The target was a DUF1330 domain-containing protein from Alphaproteobacteria, possibly a single domain of it, with the sequence: MAAYLLVTIKAHDFTWLGDYSANVPAIIAKHGGSYLAVSETITRMEGDGPDLDSIVLLTFPSMTAIDACLADPAYAPYKAARLAATSGDMFAFTPRV

Its binding site spanned helix, strand and loop, and faced two helices of an 82-residue minibinder with the starting sequence: SNVGLMSLEEAKVEKAKAKAKYKRYAGIQDEIERQKAALDLGTPAGRVENARLDAKLMKYAWKYILAKHRYDQYKARIKELQ

Modelled complex:
Amino acid sequence: MAAYLLVTIKAHDFTWLGDYSANVPAIIAKHGGSYLAVSETITRMEGDGPDLDSIVLLTFPSMTAIDACLADPAYAPYKAARLAATSGDMFAFTPRV
Amino acid sequence: SNVGLMSLEEAKVEKAKAKAKYKRYAGIQDEIERQKAALDLGTPAGRVENARLDAKLMKYAWKYILAKHRYDQYKARIKELQ
């Protein structure tokens, strides 16, 4: 059963992206993850929250795989760099049938 | 380049260059996404190739984000000078 990870990002610093994008995809792949959609132009359809720089949707084999990926010690320095440079939300969910 | 010191003409040129870049990077990502959609993730070979394409995808996603950010800076500079 697939699980999804939705990430929204507002960056106030872009210096972290080079190392992140070079290294994090391998960690995601290690846990069976795949990039399902990466935003192009983001259009606000409704609401008054902060504007975003990126929306990323990933798929994983399970919620357990998402938990394992986010807890992987190899990810920890990249997580710290992202959190220091950005705001946004990260949601995991499973689809109905 | 220092956006705060740009002339209107320089900012228009740089805005057009940045737009061309992020559109090109988006097109590369579209092609990578098409290639990924054709893979059989049930096989080890398909998963290996998917991981390779994801690394390439994120390289161009990074390039897109930077080019779009610069485009927005030049757009704002033009508005300031008009």
């Amino acid at each position: 059963m697939a699980a999804y990870l939705l990430v929204t990002i507002k960056a106030h610093d872009f210096t972290w992206l080079g190392d992140y994008s070079a290294n994090v995809p391998a960690i995601i792949a290690k846990h069976g993850g795949s990039y399902l959609a990466v935003s192009e132009t983001i259009t606000r359809m409704e609401g008054d929250g902060p504007d975003l720089d990126s929306i990323v949707l990933l798929t994983f084999p399970s919620m357990t795989a998402i938990d394992a990926c986010l807890a992987d010690p190899a990810y920890a320095p990249y997580k710290a760099a992202r959190l220091a440079a950005t705001s946004g939300d990260m949601f995991a969910f499973t689809p109905r049938v | 380049s220092n956006v705060g010191l740009m002339s209107l003409e320089e900012a228009k040129v740089e805005k057009a260059k940045a737009k061309a870049k992020y559109k090109r990077y988006a097109g590369i990502q579209d092609e990578i996404e098409r290639q990924k959609a054709a893979l059989d993730l049930g096989t080890p070979a398909g998963r290996v190739e998917n991981a390779r394409l994801d690394a390439k995808l994120m390289k161009y996603a990074w390039k897109y984000i930077l080019a779009k950010h610069r485009y927005d800076q030049y757009k704002a500079r033009i508005k300031e000078l008009q």

On the target, the site included Leu17 and Pro25 in helices, Ser34, Tyr35, Val38, Asp53 and Ser54 in strands, and Phe14, Glu40 and Thr41 in loops. Nothing was measured: all structures and effects on binding were computed. Each step ranked a variant against the working design, the best so far.

In the first step, K36G was predicted to make binding poorer. The binder's Lys36 had hydrogen-bonded to the backbone of target Tyr35, whereas glycine made no stable contact. The binder shifted and also lost its hydrogen bonds to target Ser34 and Glu40, suggesting that the lysine helped to position it.

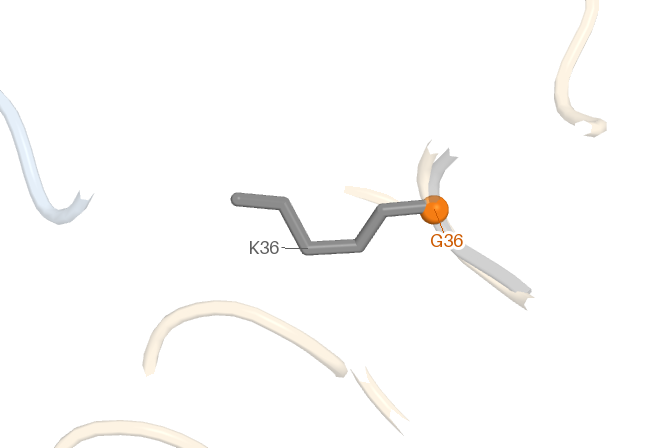
K36G, with the earlier binder overlaid on the variant's pose; close-ups show old side chains in gray, new ones in orange and target residues (none near enough here) in blue. Here and below, any dashes link polar atoms that lie close in one sampled model; the text counts only contacts that most of the models share.

In the K36I variant, the binder's modelled hold on the target was weaker. The same hydrogen bonds disappeared, although binder Met58 gained contact with target Val38. Hydrophobic bulk apparently could not replace a long side chain ending in a donor.

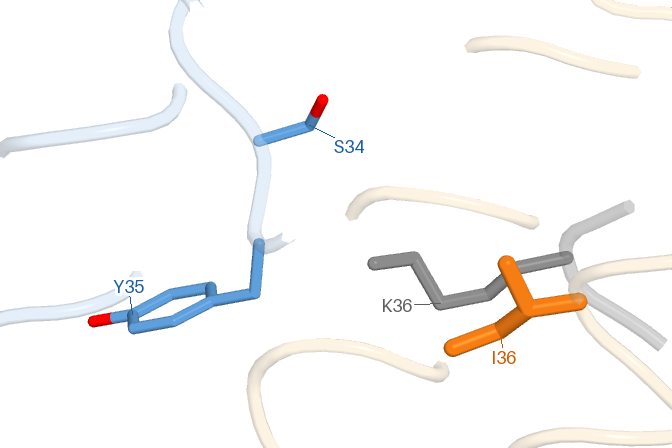
K36I beside target Ser34 and Tyr35.

With I65L and D72R together, predicted affinity improved. Binder Asp72 had made no lasting contact, but Arg72 formed a salt bridge with target Asp53. Leu65 still lay against target Phe14 and Leu17, exchanging Ser54 for Glu40 and Asp53. Binder Gln29 gained a hydrogen bond to Glu40, Tyr64 moved its bond from the Glu40 backbone to Thr41, and Asp30 no longer sat near the like-charged Glu40. A better match to these acidic target residues was a plausible cause, though neither mutation was tested alone. Both were carried forward.

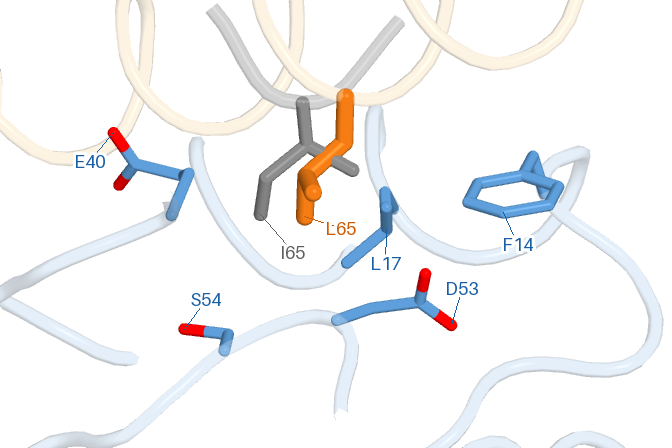
I65L among target Phe14, Leu17, Glu40, Asp53 and Ser54.

The computed interaction between the target and the L57R variant suffered greatly. Arginine kept the leucine's contact with target Val38, bonded to its backbone and formed a salt bridge with Glu40, while binder Gln29 lost its bond to Glu40. These contacts did not explain so large a decline.

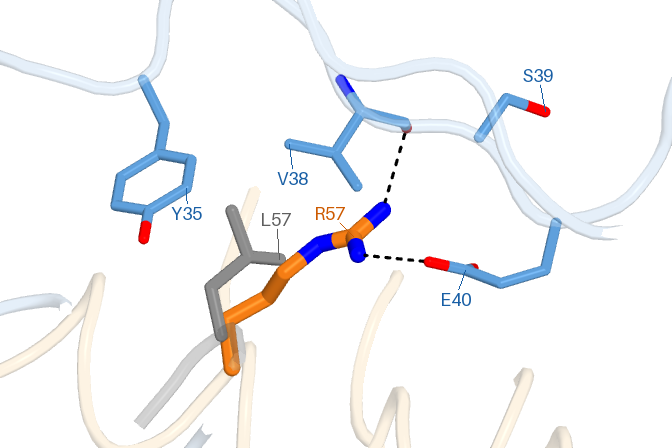
L57R near target Tyr35, Val38 and Glu40.

The K36A mutant was expected to bind far less avidly than the working design. It could not be placed reliably on the target. Like glycine and isoleucine, alanine lacked the amine that had reached the backbone of target Tyr35.

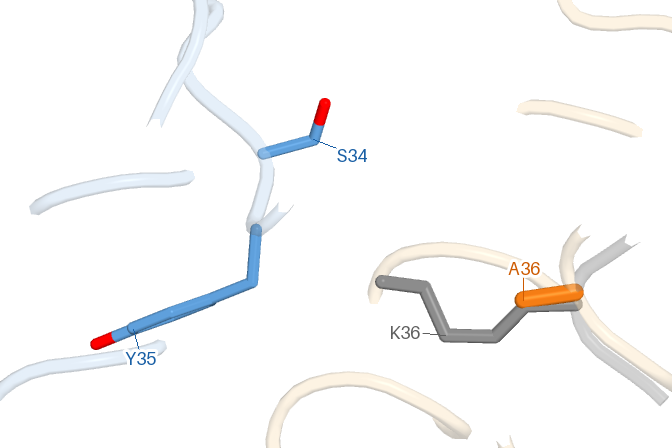
K36A beside target Ser34 and Tyr35.

When E33Y and D54E were made, predicted binding was much poorer, and no dependable arrangement emerged. Binder Glu33 had only grazed target Val38, whereas Asp54 had rested against Tyr35 and bonded to its backbone. A longer acid may have spoiled that geometry, but the bulky tyrosine could also have been responsible.

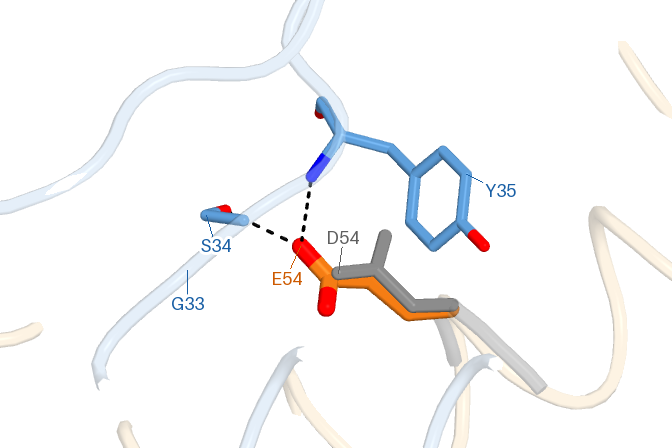
D54E near target Gly33, Ser34 and Tyr35.

In the variant carrying N50Q and H69Q, the modelled hold was weaker. Binder Gln69 met target Phe14 as histidine had, but Gln50 merely brushed target Ser34, to which Asn50 had hydrogen-bonded. The longer amide perhaps fitted less well, although the step did not separate the two mutations.

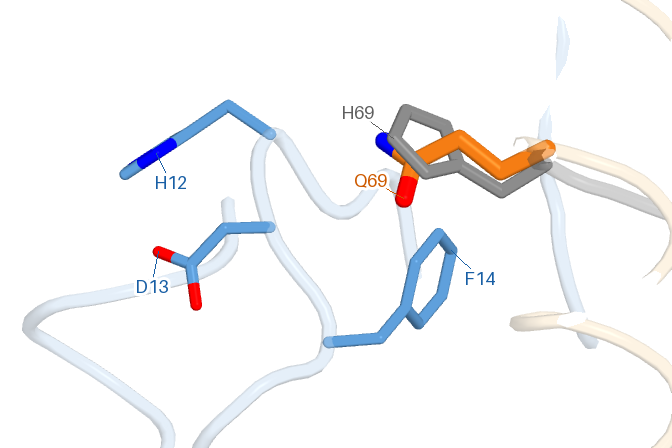
H69Q near target His12, Asp13 and Phe14.

With D54H, predicted affinity diminished sharply, and the binder's placement became uncertain. This single mutation suggested that the small aspartate suited the backbone of target Tyr35 in a way that a larger, mostly neutral ring did not.

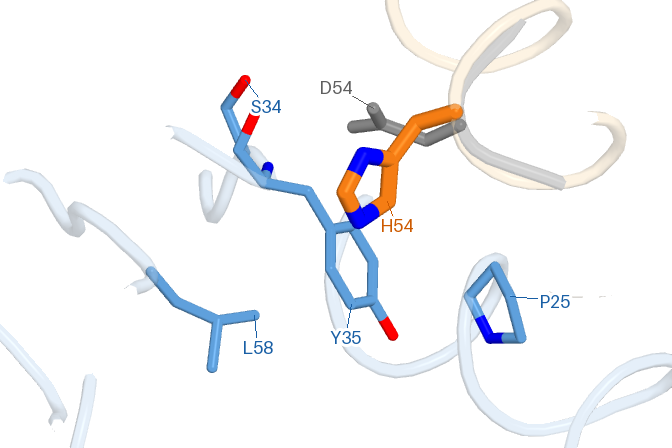
D54H overlaid on the earlier pose, with target Pro25, Ser34, Tyr35 and Leu58.

With A51V and L65K, the computed interaction suffered severely, leaving no reliable complex. Binder Ala51 had scarcely reached target Ala29, while Leu65 had lain against Phe14, Leu17, Glu40 and Asp53. Burying a charge beside the hydrophobic pair may have been costly despite the nearby acids, though crowding by valine could not be excluded.

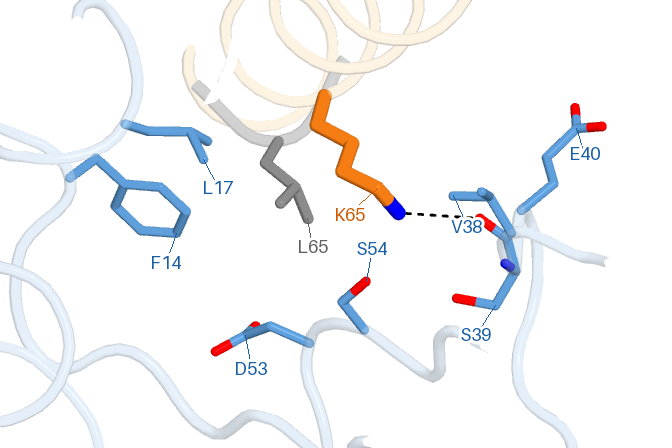
L65K among target Phe14, Leu17, Glu40 and Asp53.

The Y64H mutant was expected to bind more avidly than the working design. Tyrosine had leaned on target Glu40 and hydrogen-bonded to Thr41; histidine kept the Glu40 contact and added a hydrogen bond to it. Binder Lys68 now bonded to Thr41 and the Glu40 backbone, perhaps because the smaller ring left room. Binder Leu57 lost contact with Val38, and Leu65 exchanged Phe14 for Ser54. The mutation was retained.

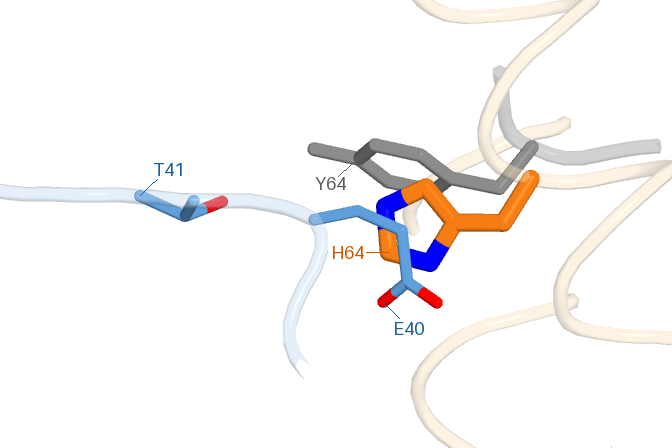
Y64H beside target Glu40 and Thr41.

When E33K and M58R were made, binding was predicted to be far poorer. Binder Met58 had covered target Pro25, Tyr35 and Val38. The variant docked differently, with Arg58 against Phe14 and paired with Asp53, and Lys33 without a steady partner. The hydrophobic patch probably accommodated a charge badly, although both mutations may have contributed.

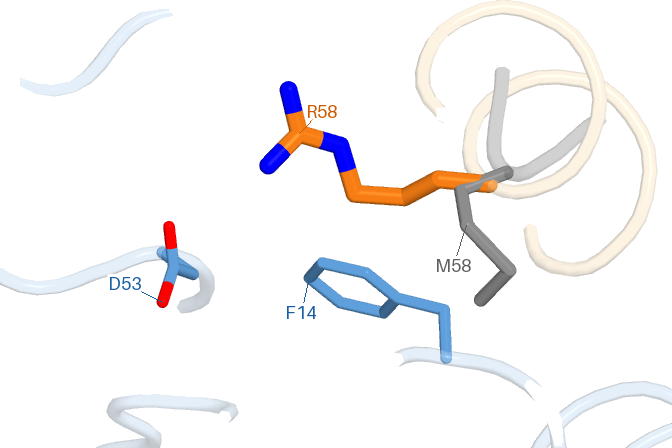
M58R with target Phe14 and Asp53, the earlier binder overlaid on the variant's pose.

In the variant carrying D54K and R72G, the modelled hold was much weaker. Glycine gave up the salt bridge to target Asp53. In an altered binding mode, Lys54 met target Phe14 and the His12 backbone instead of Tyr35. Losing two separate polar anchors at once plausibly unseated the binder.

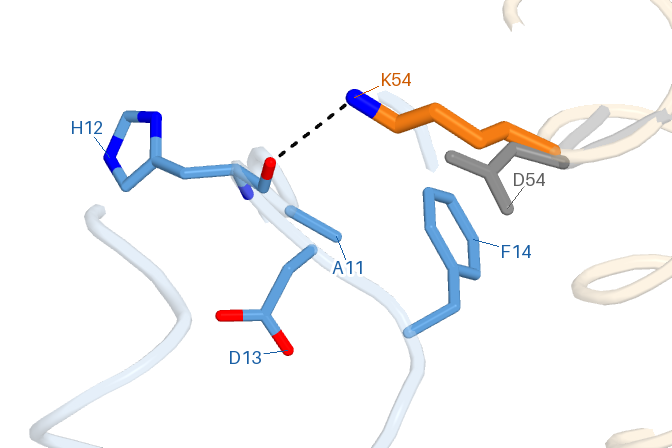
D54K with target His12 and Phe14, the earlier binder overlaid on the variant's pose.

With W62A, predicted affinity improved. Tryptophan had contacted target Leu17 and Gly18, and alanine kept only Leu17. The contacts offered no clear explanation, though the large ring may have fitted awkwardly against the target helix. The mutation joined the working design.

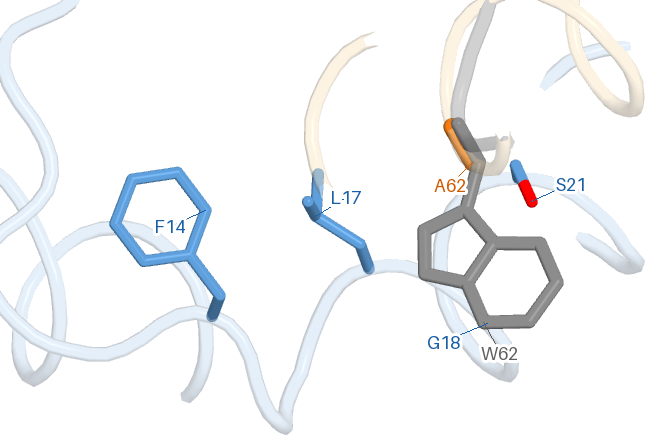
W62A near target Phe14, Leu17, Gly18 and Ser21.

With Q29H and H69F, the computed interaction suffered. Binder position 29 traded its hydrogen bond to target Glu40 for contact with Val38, while Phe69 stayed against Phe14. Binder Leu57 and Leu65 regained Val38 and Phe14, respectively. The added packing seemingly did not repay the lost bond, although H69F may have carried its own cost.

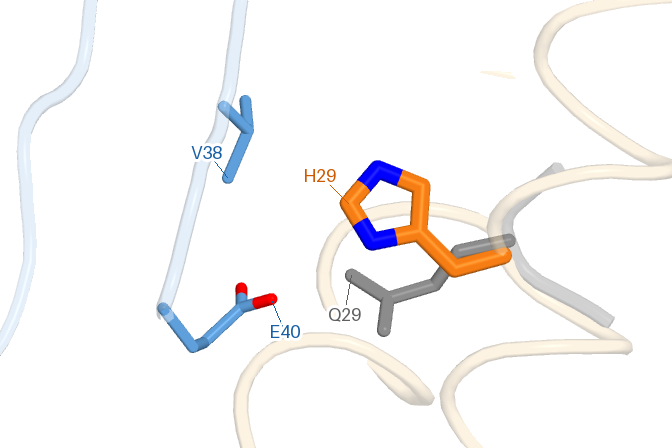
Q29H beside target Val38 and Glu40.

The L66K mutant was expected to bind about as well as the working design. Leucine had only skimmed target Phe14 and Leu17, and lysine lay against Leu17, presumably with its charge in solvent at the interface rim. The mutation was not kept.

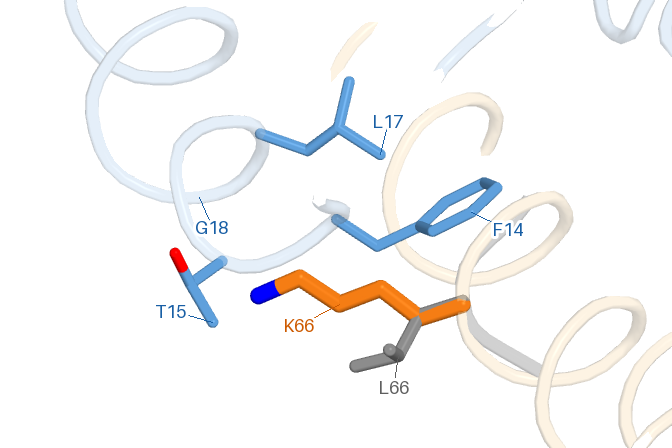
L66K near target Phe14, Thr15, Leu17 and Gly18.

When A61G was made, predicted binding was poorer. Alanine had lightly touched target Val38 and Glu40, and glycine kept only a faint contact with Glu40. Either the missing methyl group or glycine's low helix propensity could have accounted for this.

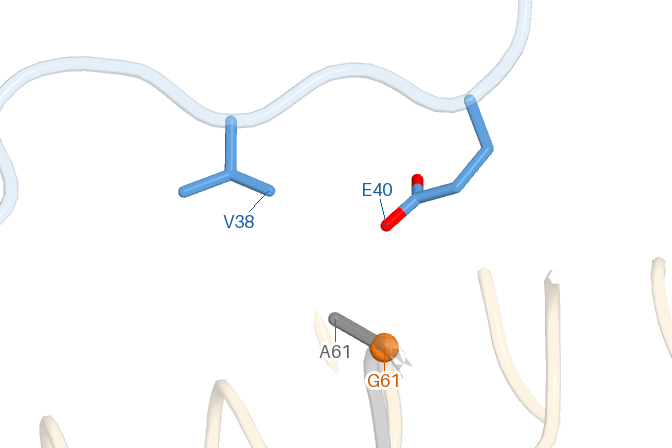
A61G beside target Val38 and Glu40.

The best design overall carried W62A, Y64H, I65L and D72R. It ranked far above the start in predicted binding, with a confidently modelled interface and the sequence: SNVGLMSLEEAKVEKAKAKAKYKRYAGIQDEIERQKAALDLGTPAGRVENARLDAKLMKYAAKHLLAKHRYRQYKARIKELQ

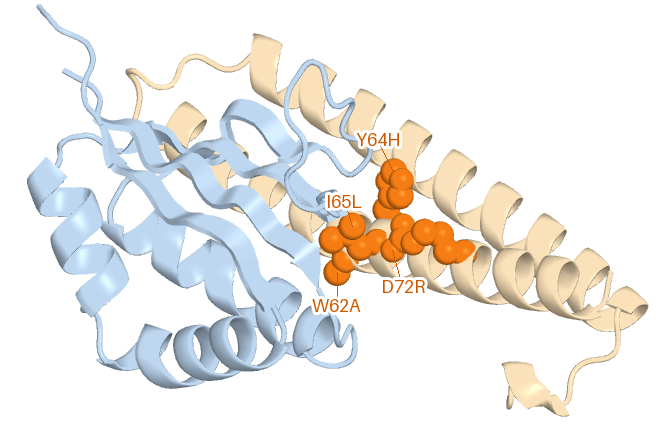
The final complex, with the target in pale blue, the binder in pale orange and the side chains of W62A, Y64H, I65L and D72R as orange spheres.

Taken together, the predictions favored a binder with two groups of polar anchors and moderate hydrophobic packing. At the target strand bearing Ser34 and Tyr35, they favored the long donor Lys36 and the short acid Asp54, with less direct support for Asn50. Around target Glu40, Thr41 and Asp53, they favored donors and positive charges, supplied by Gln29, His64, Lys68 and Arg72. Packing came from binder Met58 on Pro25, Tyr35 and Val38, Leu65 on Leu17, and His69 on Phe14, although these positions were varied only in paired mutations. Alanine was preferred to glycine at binder position 61 and to tryptophan at 62, while position 66 tolerated lysine.

The predictions disfavored replacing Lys36 or Asp54, placing arginine at 57 and, less certainly, placing positive charges at 58 or 65. A new salt bridge or an extra contact was not in itself enough: the variants predicted to bind better all preserved the hydrogen bonds to target Ser34 and Tyr35.